Scientist: The target is a NodB homology domain-containing protein from candidate-phyla bacteria: MQFLTSWDDGYVLDLKVADLLDRYNTKGTFYICPHAQHSAEMMTEKQIQDLSHRHTIGAHSLSHPHLTLISKERATEEIRGSKQWVEEVTGKPCTMFCYPYGAVNPQIRDLVKESGFTGARTTKDLEFSAPDPFLQPITLQIFPFPYRRRLQLSWKVLDPLGPLRARYLRLQRLKTPHSAMGSWMALAKYLYGYSKETNQPFFHLYGHSREIEMYGMWGELEEFLSYVHKNS

The starting nanobody, numbered sequentially along its chain, is: QVQLVESGGGLVQPGGSLRLSCVDSRSLIADAWSNWYRQAPGKERELVAALSDDDDPAYADSVKGRFTISRDNAKNTVYLQMRDLKPEDTAVYYCNLFTYSDVDDTPWGQGTQVTVSS

Predicted complex (target, then binder):
């Protein structure tokens, strides 16, 4: 059973994630989107190059569009351009892609494959294996669970149990006890134990460093990495 | 084999509203991306709205702010609420599901016609 981690968008806070991963002898894949948000908080090319010596750098399109809602010509530019951009910055082959917003269909999947990637990650969660290397799921996102945090200013604030409601049937299929549905940490530990006890191919932790900062979840990330390190 | 069935189309004046429905008696809509496409005469089918399996909506620029996608898992039904309709919205509207499996090229149904005329 492999413990996998991946981190999206390329913000400078990804370096804080990388430092935590290094502390617990854990590898990550960092998916970079160079033009989605232009702020002082993005990693510089030098920082990305240095990160590539310790962790894997993947592509996450150039501008983070919903690839299924744009023309094939534009999607090709976004996908292939991001591969080229990462390869130019790191000096290394870029083999992994991540679909912005998890937005994918068979045409976009095939386009990613035809662009020379060897695999691609979605946002489908509560999964432990990847029969299709171009539709690789994750196991658990680090995010507020089972309740939304009040700092989100969107229609989702009006549905505070949305995270649990969206996942409840799949969690029942995983025989998840209700006690493990009471916090992100309880769920993370249950799913990690499930993956080991059932000999699953992987457990894949995924997240966004800016969201970890926004929701105050650095403590949960470190505690879980420490837990995995002690129980591996 | 039971297919997705679209309904709710009709003839409306510009600025009008319609709500389209899509019923699937075979599959769990809660575990899939739910999609609305449209096809105008002589044009290719285009995606206009999508709802992720985590209830995150996305819209084509041409309909953003006017169309709302939603679902009711108890009724196994996906909706497209269309407001402020324009003549360029005239098309046959189709729904489908993407389940993260390459086997779900669901045959397109007949769709539901939306006609917006002044």
């Amino acid at each position: 059973m492999q413990f996998l981690t991946s981190w999206d968008d390329g913000y400078v806070l990804d370096l804080k994630v990388a430092d935590l991963l290094d502390r617990y002898n854990t590898k990550g894949t960092f998916y970079i989107c160079p033009h989605a948000q232009h702020s002082a908080e993005m990693m510089t090319e030098k920082q990305i190059q240095d990160l590539s010596h310790r962790h894997t750098i993947g592509a996450h399109s150039l501008s983070h569009p919903h690839l299924t809602l744009i023309s094939k010509e534009r999607a090709t530019e976004e996908i292939r351009g991001s591969k080229q951009w990462v390869e130019e910055v790191t000096g290394k082959p870029c083999t992994m892609f991540c679909y912005p917003y998890g937005a994918v269909n068979p045409q976009i999947r095939d386009l990613v494959k035809e662009s020379g990637f060897t695999g691609a990650r979605t946002t489908k969660d509560l999964e432990f294996s990847a029969p299709d290397p171009f539709l690789q799921p994750i196991t658990l996102q680090i995010f507020p669970f089972p309740y939304r945090r009040r700092l989100q200013l969107s229609w989702k604030v009006l549905d505070p149990l949305g995270p649990l409601r969206a996942r409840y049937l799949r969690l029942q299929r995983l025989k998840t006890p209700h006690s493990a549905m009471g916090s992100w940490m309880a769920l993370a530990k249950y799913l990690y134990g499930y993956s080991k006890e059932t000999n699953q191919p992987f457990f894949h932790l995924y997240g966004h460093s800016r969201e970890i900062e926004m929701y105050g979840m650095w403590g949960e990330l470190e505690e879980f990495l420490s837990y995995v390190h002690k129980n591996s | 084999q039971v297919q997705l069935v679209e309904s709710g189309g009709g003839l409306v004046q510009p600025g009008g509203s319609l709500r389209l429905s899509c019923v699937d008696s075979r599959s769990l809509i809660a575990d899939a991306w739910s999609n609305w496409y449209r096809q105008a005469p002589g044009k290719e089918r285009e995606l206009v709205a999508a709802l992720s399996d985590d209830d995150d909506p996305a819209y084509a620029d041409s309909v953003k702010g006017r169309f709302t996608i939603s679902r009711d898992n108890a009724k196994n039904t996906v909706y497209l609420q269309m407001r402020d309709l324009k003549p360029e919205d005239t098309a046959v509207y189709y729904c489908n599901l993407f389940t993260y499996s390459d086997v779900d090229d669901t045959p397109w149904g007949q769709g539901t016609q939306v006609t917006v005329s002044s």

Colleague: Every structure and binding outcome here is predicted rather than measured.

Scientist: What does the binder swap W33N do in CDR1?

Colleague: It brings a large predicted loss. W33 rests against target G102 and A103, whereas the asparagine design has no reliable placement. A small polar side chain probably covers that patch poorly.

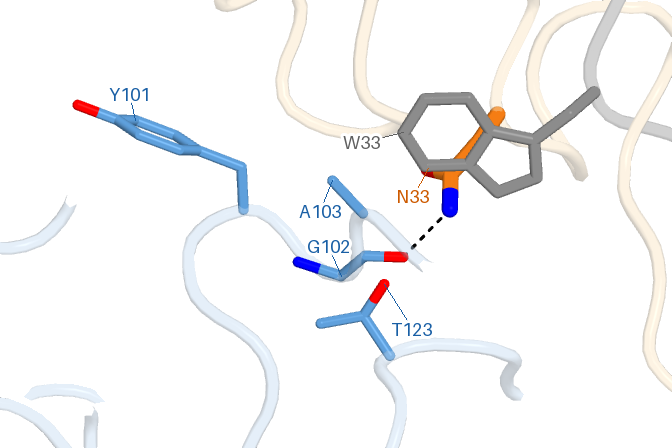
W33N beside target Y101, G102 and A103, with the old side chain gray, the new one orange and target residues blue. Each close-up shows one of several predicted models, with close polar atoms joined by dashes; the text follows the consensus of the predictions, so the two can differ.

Scientist: And D53E, in CDR2?

Colleague: A large predicted gain makes this the incumbent. D53 forms a salt bridge with target K124, while the longer glutamate lies against that lysine instead. Binder W33 also gains a hydrogen bond to the target's G102 backbone, so the benefit may be partly indirect.

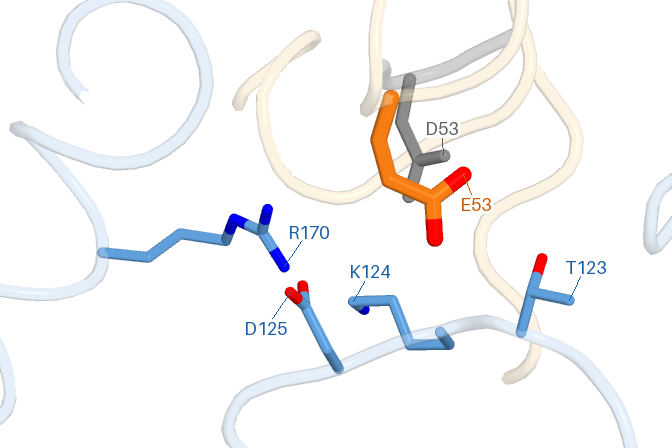
D53E with target T123, K124, D125 and R170.

Scientist: What about F98Y, in CDR3?

Colleague: The predicted loss is large. F98 nestles against target V104, N105, P106 and L135, and with tyrosine no dependable complex emerges. That mostly nonpolar patch may not accommodate the added hydroxyl.

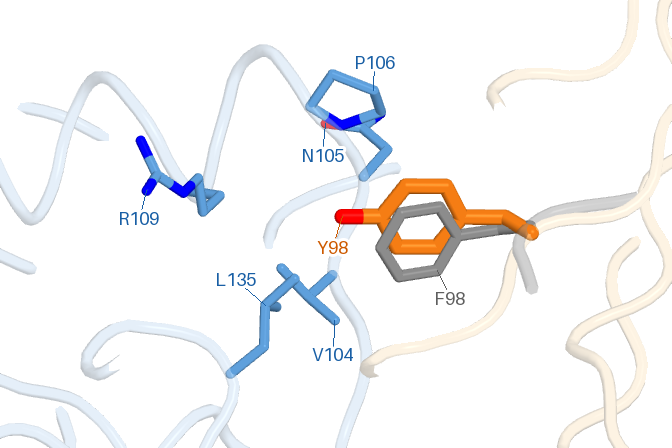
F98Y overlaid on the earlier pose, near target V104, P106 and L135.

Scientist: How does I29L+V103I fare?

Colleague: It gives a predicted gain, and both swaps carry forward. Position 29 in CDR1 makes no lasting contact either way. In CDR3, isoleucine reaches target V104, N105 and P106, where valine had no stable hold. Binder Y100 adds contact with target V104 and a hydrogen bond to the G102 backbone, and binder D104 pairs with target R109. Meanwhile, binder D31 and W33 lose their hydrogen bonds, and D55 its salt bridge. The contacts point to V103I, but the swaps aren't separated.

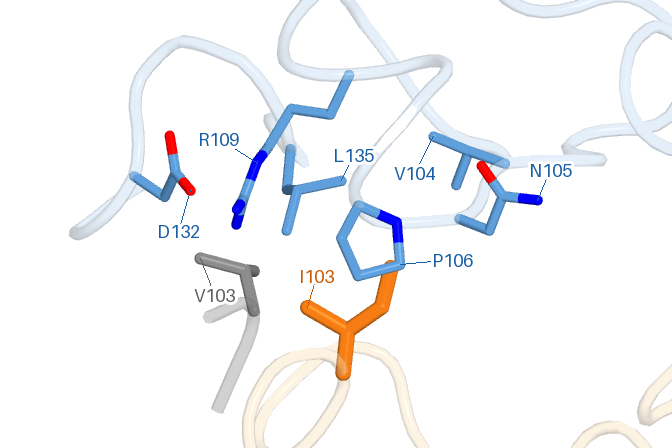
V103I with target V104, N105 and P106.

Scientist: And the binder's D105N, in CDR3?

Colleague: That is a predicted gain too, and becomes the incumbent. It removes a negative charge, but neither side chain touches the target consistently, so the contacts don't explain it.

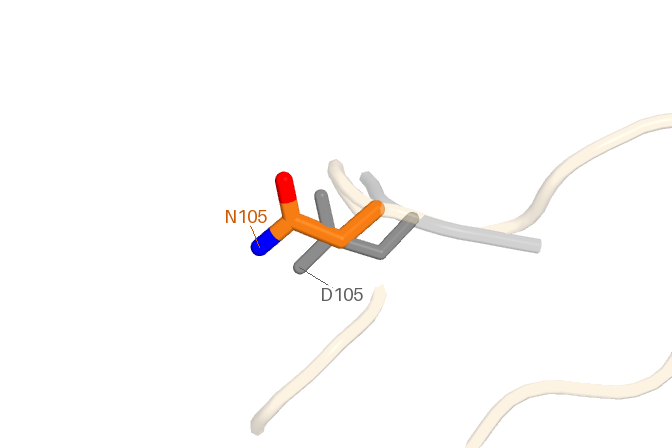
D105N, with no target residue near enough to draw.

Scientist: What happens with Y100L?

Colleague: A large loss is predicted. Leucine still meets target T122 and K124, but gives up tyrosine's contact with V104 and hydrogen bond to the G102 backbone. Binder I103 also leaves target V104. Leucine seems too short to span this site, and its side chain cannot hydrogen-bond.

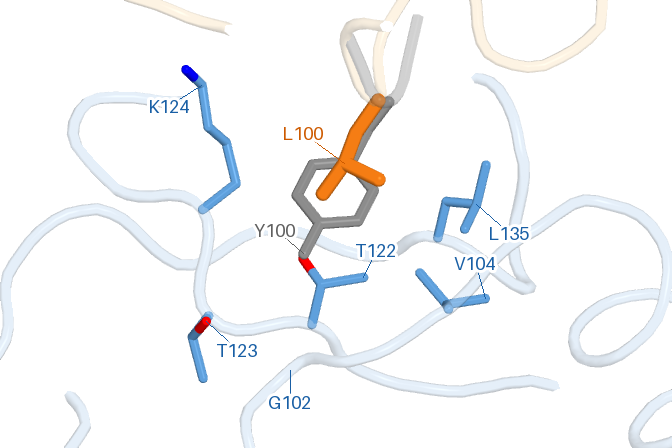
Y100L with target G102, V104, T122 and K124.

Scientist: What about D54R+Y100F?

Colleague: Together they cause a large predicted loss. In CDR2, D54 only grazes target R167; arginine hydrogen-bonds to target T123 and Q141 but puts positive charge near R167. F100 keeps the ring contacts and adds target L135, yet loses the G102 bond. Either repulsion or the missing hydroxyl could be responsible.

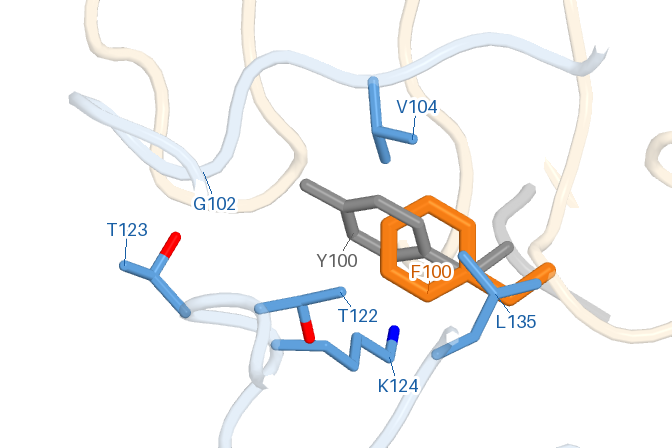
Y100F with target G102, V104, T122 and L135.

Scientist: And F98R?

Colleague: It too is a large predicted loss. F98 only brushes target V104 in the incumbent, yet arginine leaves the binder without a credible docking. A charge is probably unwelcome beside that nonpolar surface.

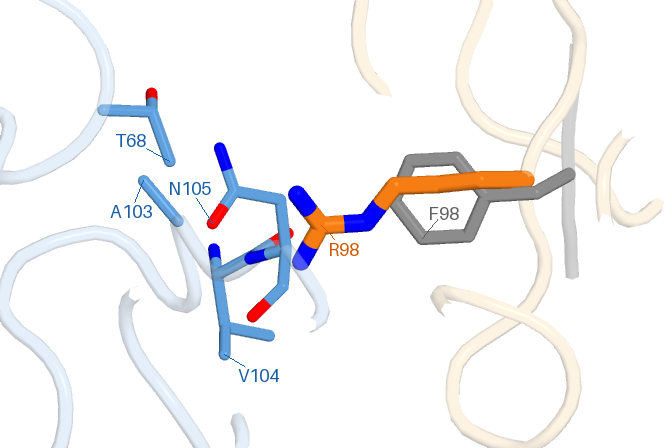
F98R overlaid on the earlier pose, near target A103, V104 and N105.

Scientist: How does W33L compare?

Colleague: The prediction is essentially unchanged, so the incumbent stays. Tryptophan covers target G102 and A103, while leucine skims G102 and V104. Binder Y100 loses its hydrogen bond, and both it and I103 leave target V104, but binder D31 and D55 gain salt bridges to target K124 and R165. These shifts may cancel. Given W33N, nonpolar character may matter more here than the ring.

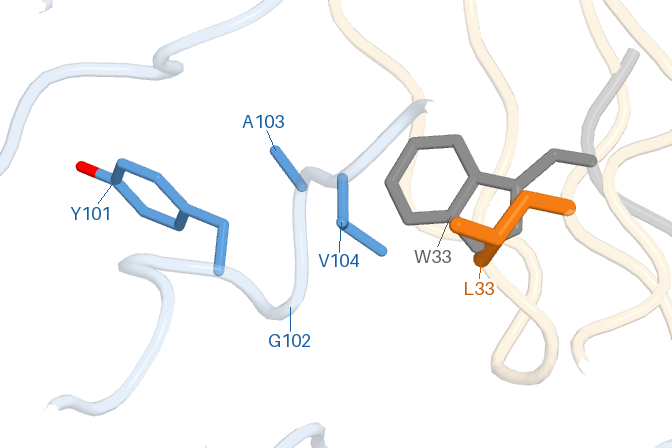
W33L with target G102, A103 and V104.

Scientist: What does D31T+Y100G do?

Colleague: It produces a large predicted loss. D31 in CDR1 pairs with target R173, and Y100 spans target G102, V104, T122 and K124. With both charge and ring gone, no trustworthy pose remains, and the blame can't be divided.

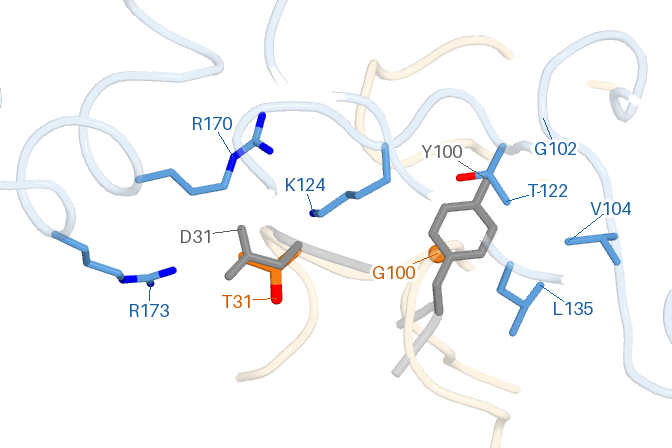
D31T+Y100G overlaid on the earlier pose, near target G102, K124 and R173.

Scientist: And the binder's D104I?

Colleague: Here the predicted loss is large. Aspartate forms a salt bridge with target R109, while isoleucine finds no regular partner. That suggests the charge pair helps secure CDR3.

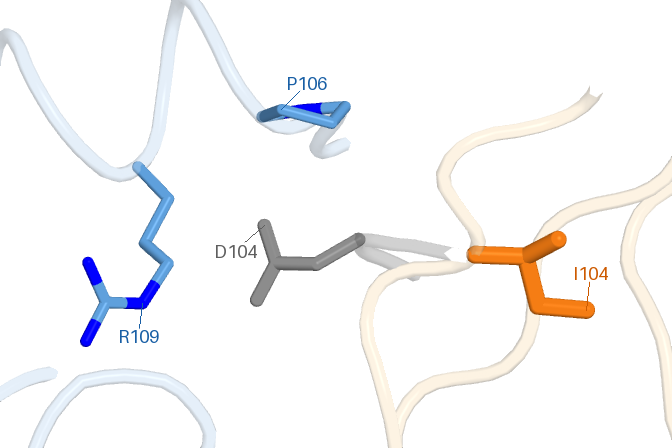
D104I with target P106 and R109.

Scientist: What about Y59F, in CDR2?

Colleague: It comes out about level in the prediction and isn't kept. Either ring makes only glancing contact with target L69, so the hydroxyl appears to contribute little.

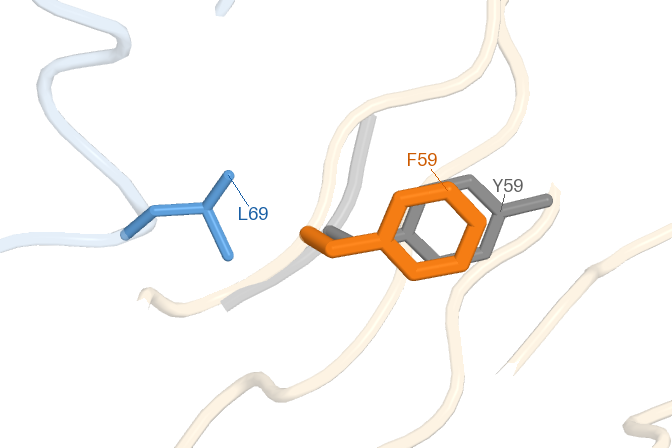
Y59F beside target L69.

Scientist: How does Y100F+D104E fare?

Colleague: This design shows a large predicted loss. E104 preserves the salt bridge to target R109, but F100 cannot bond to the target's G102 backbone, and binder I103 slips off target V104. The missing hydroxyl is the likelier cause, though the longer acid may contribute.

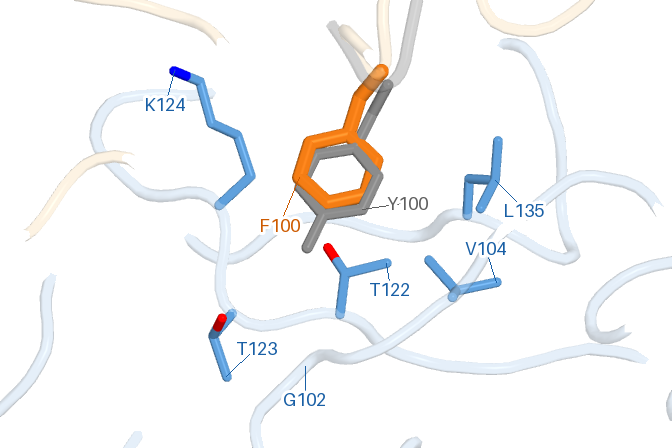
Y100F with target G102, V104, T122 and K124.

Scientist: And D54E+D56W, both in CDR2?

Colleague: Neither gain nor loss is predicted, and the incumbent stands. Where D54 hardly reaches target R167, E54 forms a salt bridge, though it also approaches the negative target D125. W56 lies against target K156, replacing aspartate's salt bridge. The trades may offset one another.

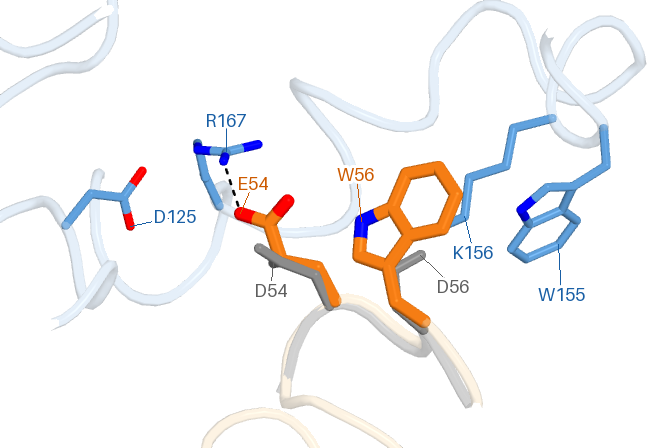
D54E+D56W with target D125, K156 and R167.

Scientist: What comes of Y100F+I103V?

Colleague: A large predicted loss follows. F100 drops the bond to target G102, and valine retains target P106 and L135 but loses V104 and N105. Binder D104 also separates from target R109. Y100F never appears alone, but its presence in three losing pairs suggests the hydroxyl matters.

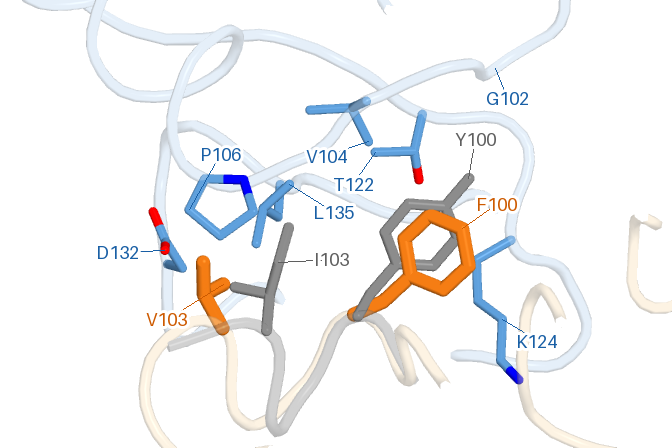
Y100F+I103V with target G102, V104, P106 and L135.

Scientist: What about Y100R?

Colleague: The prediction is again a large loss. Tyrosine's packing and backbone bond give way to an uncertain placement. Arginine lacks the ring and would probably bring positive charge close to target K124.

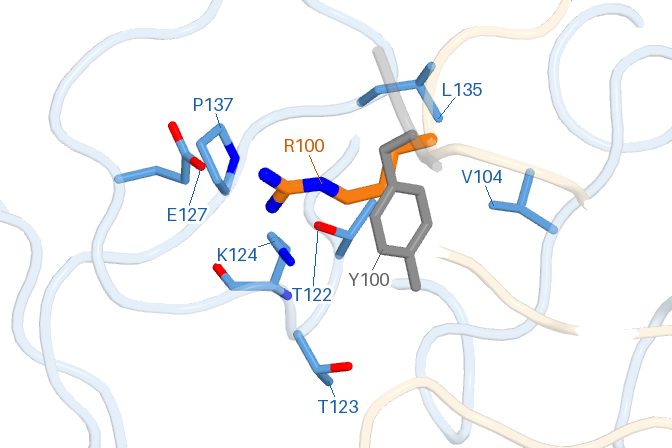
Y100R overlaid on the earlier pose, near target V104, T122 and K124.

Scientist: And F98P?

Colleague: It suffers a large predicted loss. Phenylalanine's light touch on target V104 disappears, and binder W33 shifts from target G102 toward H66 and the Y101 backbone. So faint a contact hardly explains the result; F98 may support the shape of CDR3, which proline could distort.

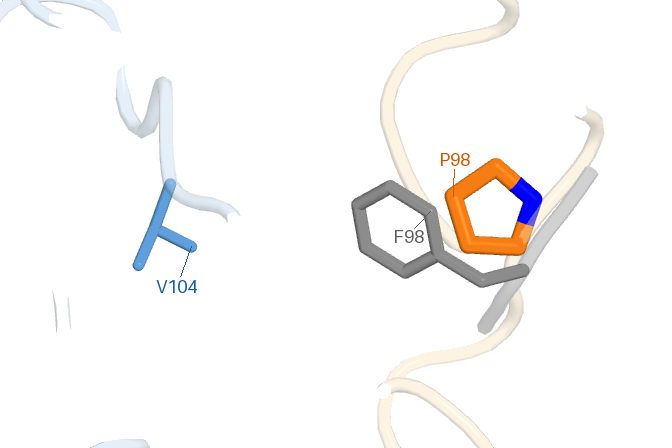
F98P beside target V104.

Scientist: Which design is best overall?

Colleague: The one carrying I29L+D53E+V103I+D105N, a large predicted gain over the start with a confidently modelled interface: QVQLVESGGGLVQPGGSLRLSCVDSRSLLADAWSNWYRQAPGKERELVAALSEDDDPAYADSVKGRFTISRDNAKNTVYLQMRDLKPEDTAVYYCNLFTYSDIDNTPWGQGTQVTVSS

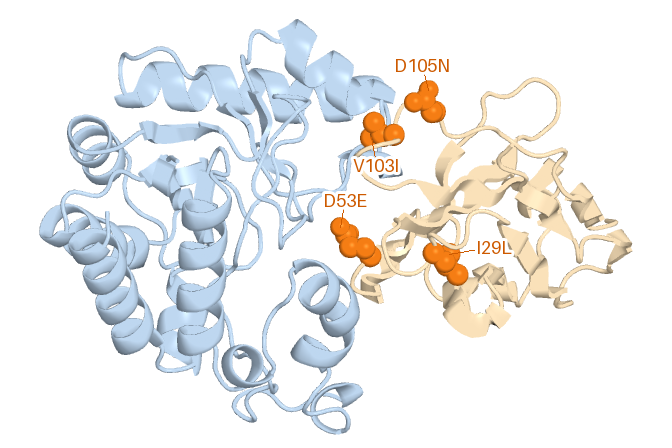
The final complex, with the target pale blue, the binder pale orange and side chains that differ from the start as orange spheres.

Scientist: So what does this target want from a binder?

Colleague: The predictions favor a CDR3 with tyrosine at 100, its ring against target V104, T122 and K124 and its hydroxyl available to the G102 backbone. They also favor isoleucine at 103 against target V104, N105, P106 and L135, an acid at 104 facing target R109, and phenylalanine at 98. Binder E53 and N105 are each preferred to aspartate, though neither holds a firm contact in the final complex.

Binder position 33 appears to need a sizeable nonpolar side chain near target G102. Around it, binder L47 meets target T68 and L69, binder A58 meets target H66, and binder D31 and D56 pair with target R173 and K156. Positions 54, 56 and 59 show some latitude.

The predictions argue against a small polar residue at 33, removing the charge at 104, or replacing F98 or Y100, even by adding or removing a single hydroxyl.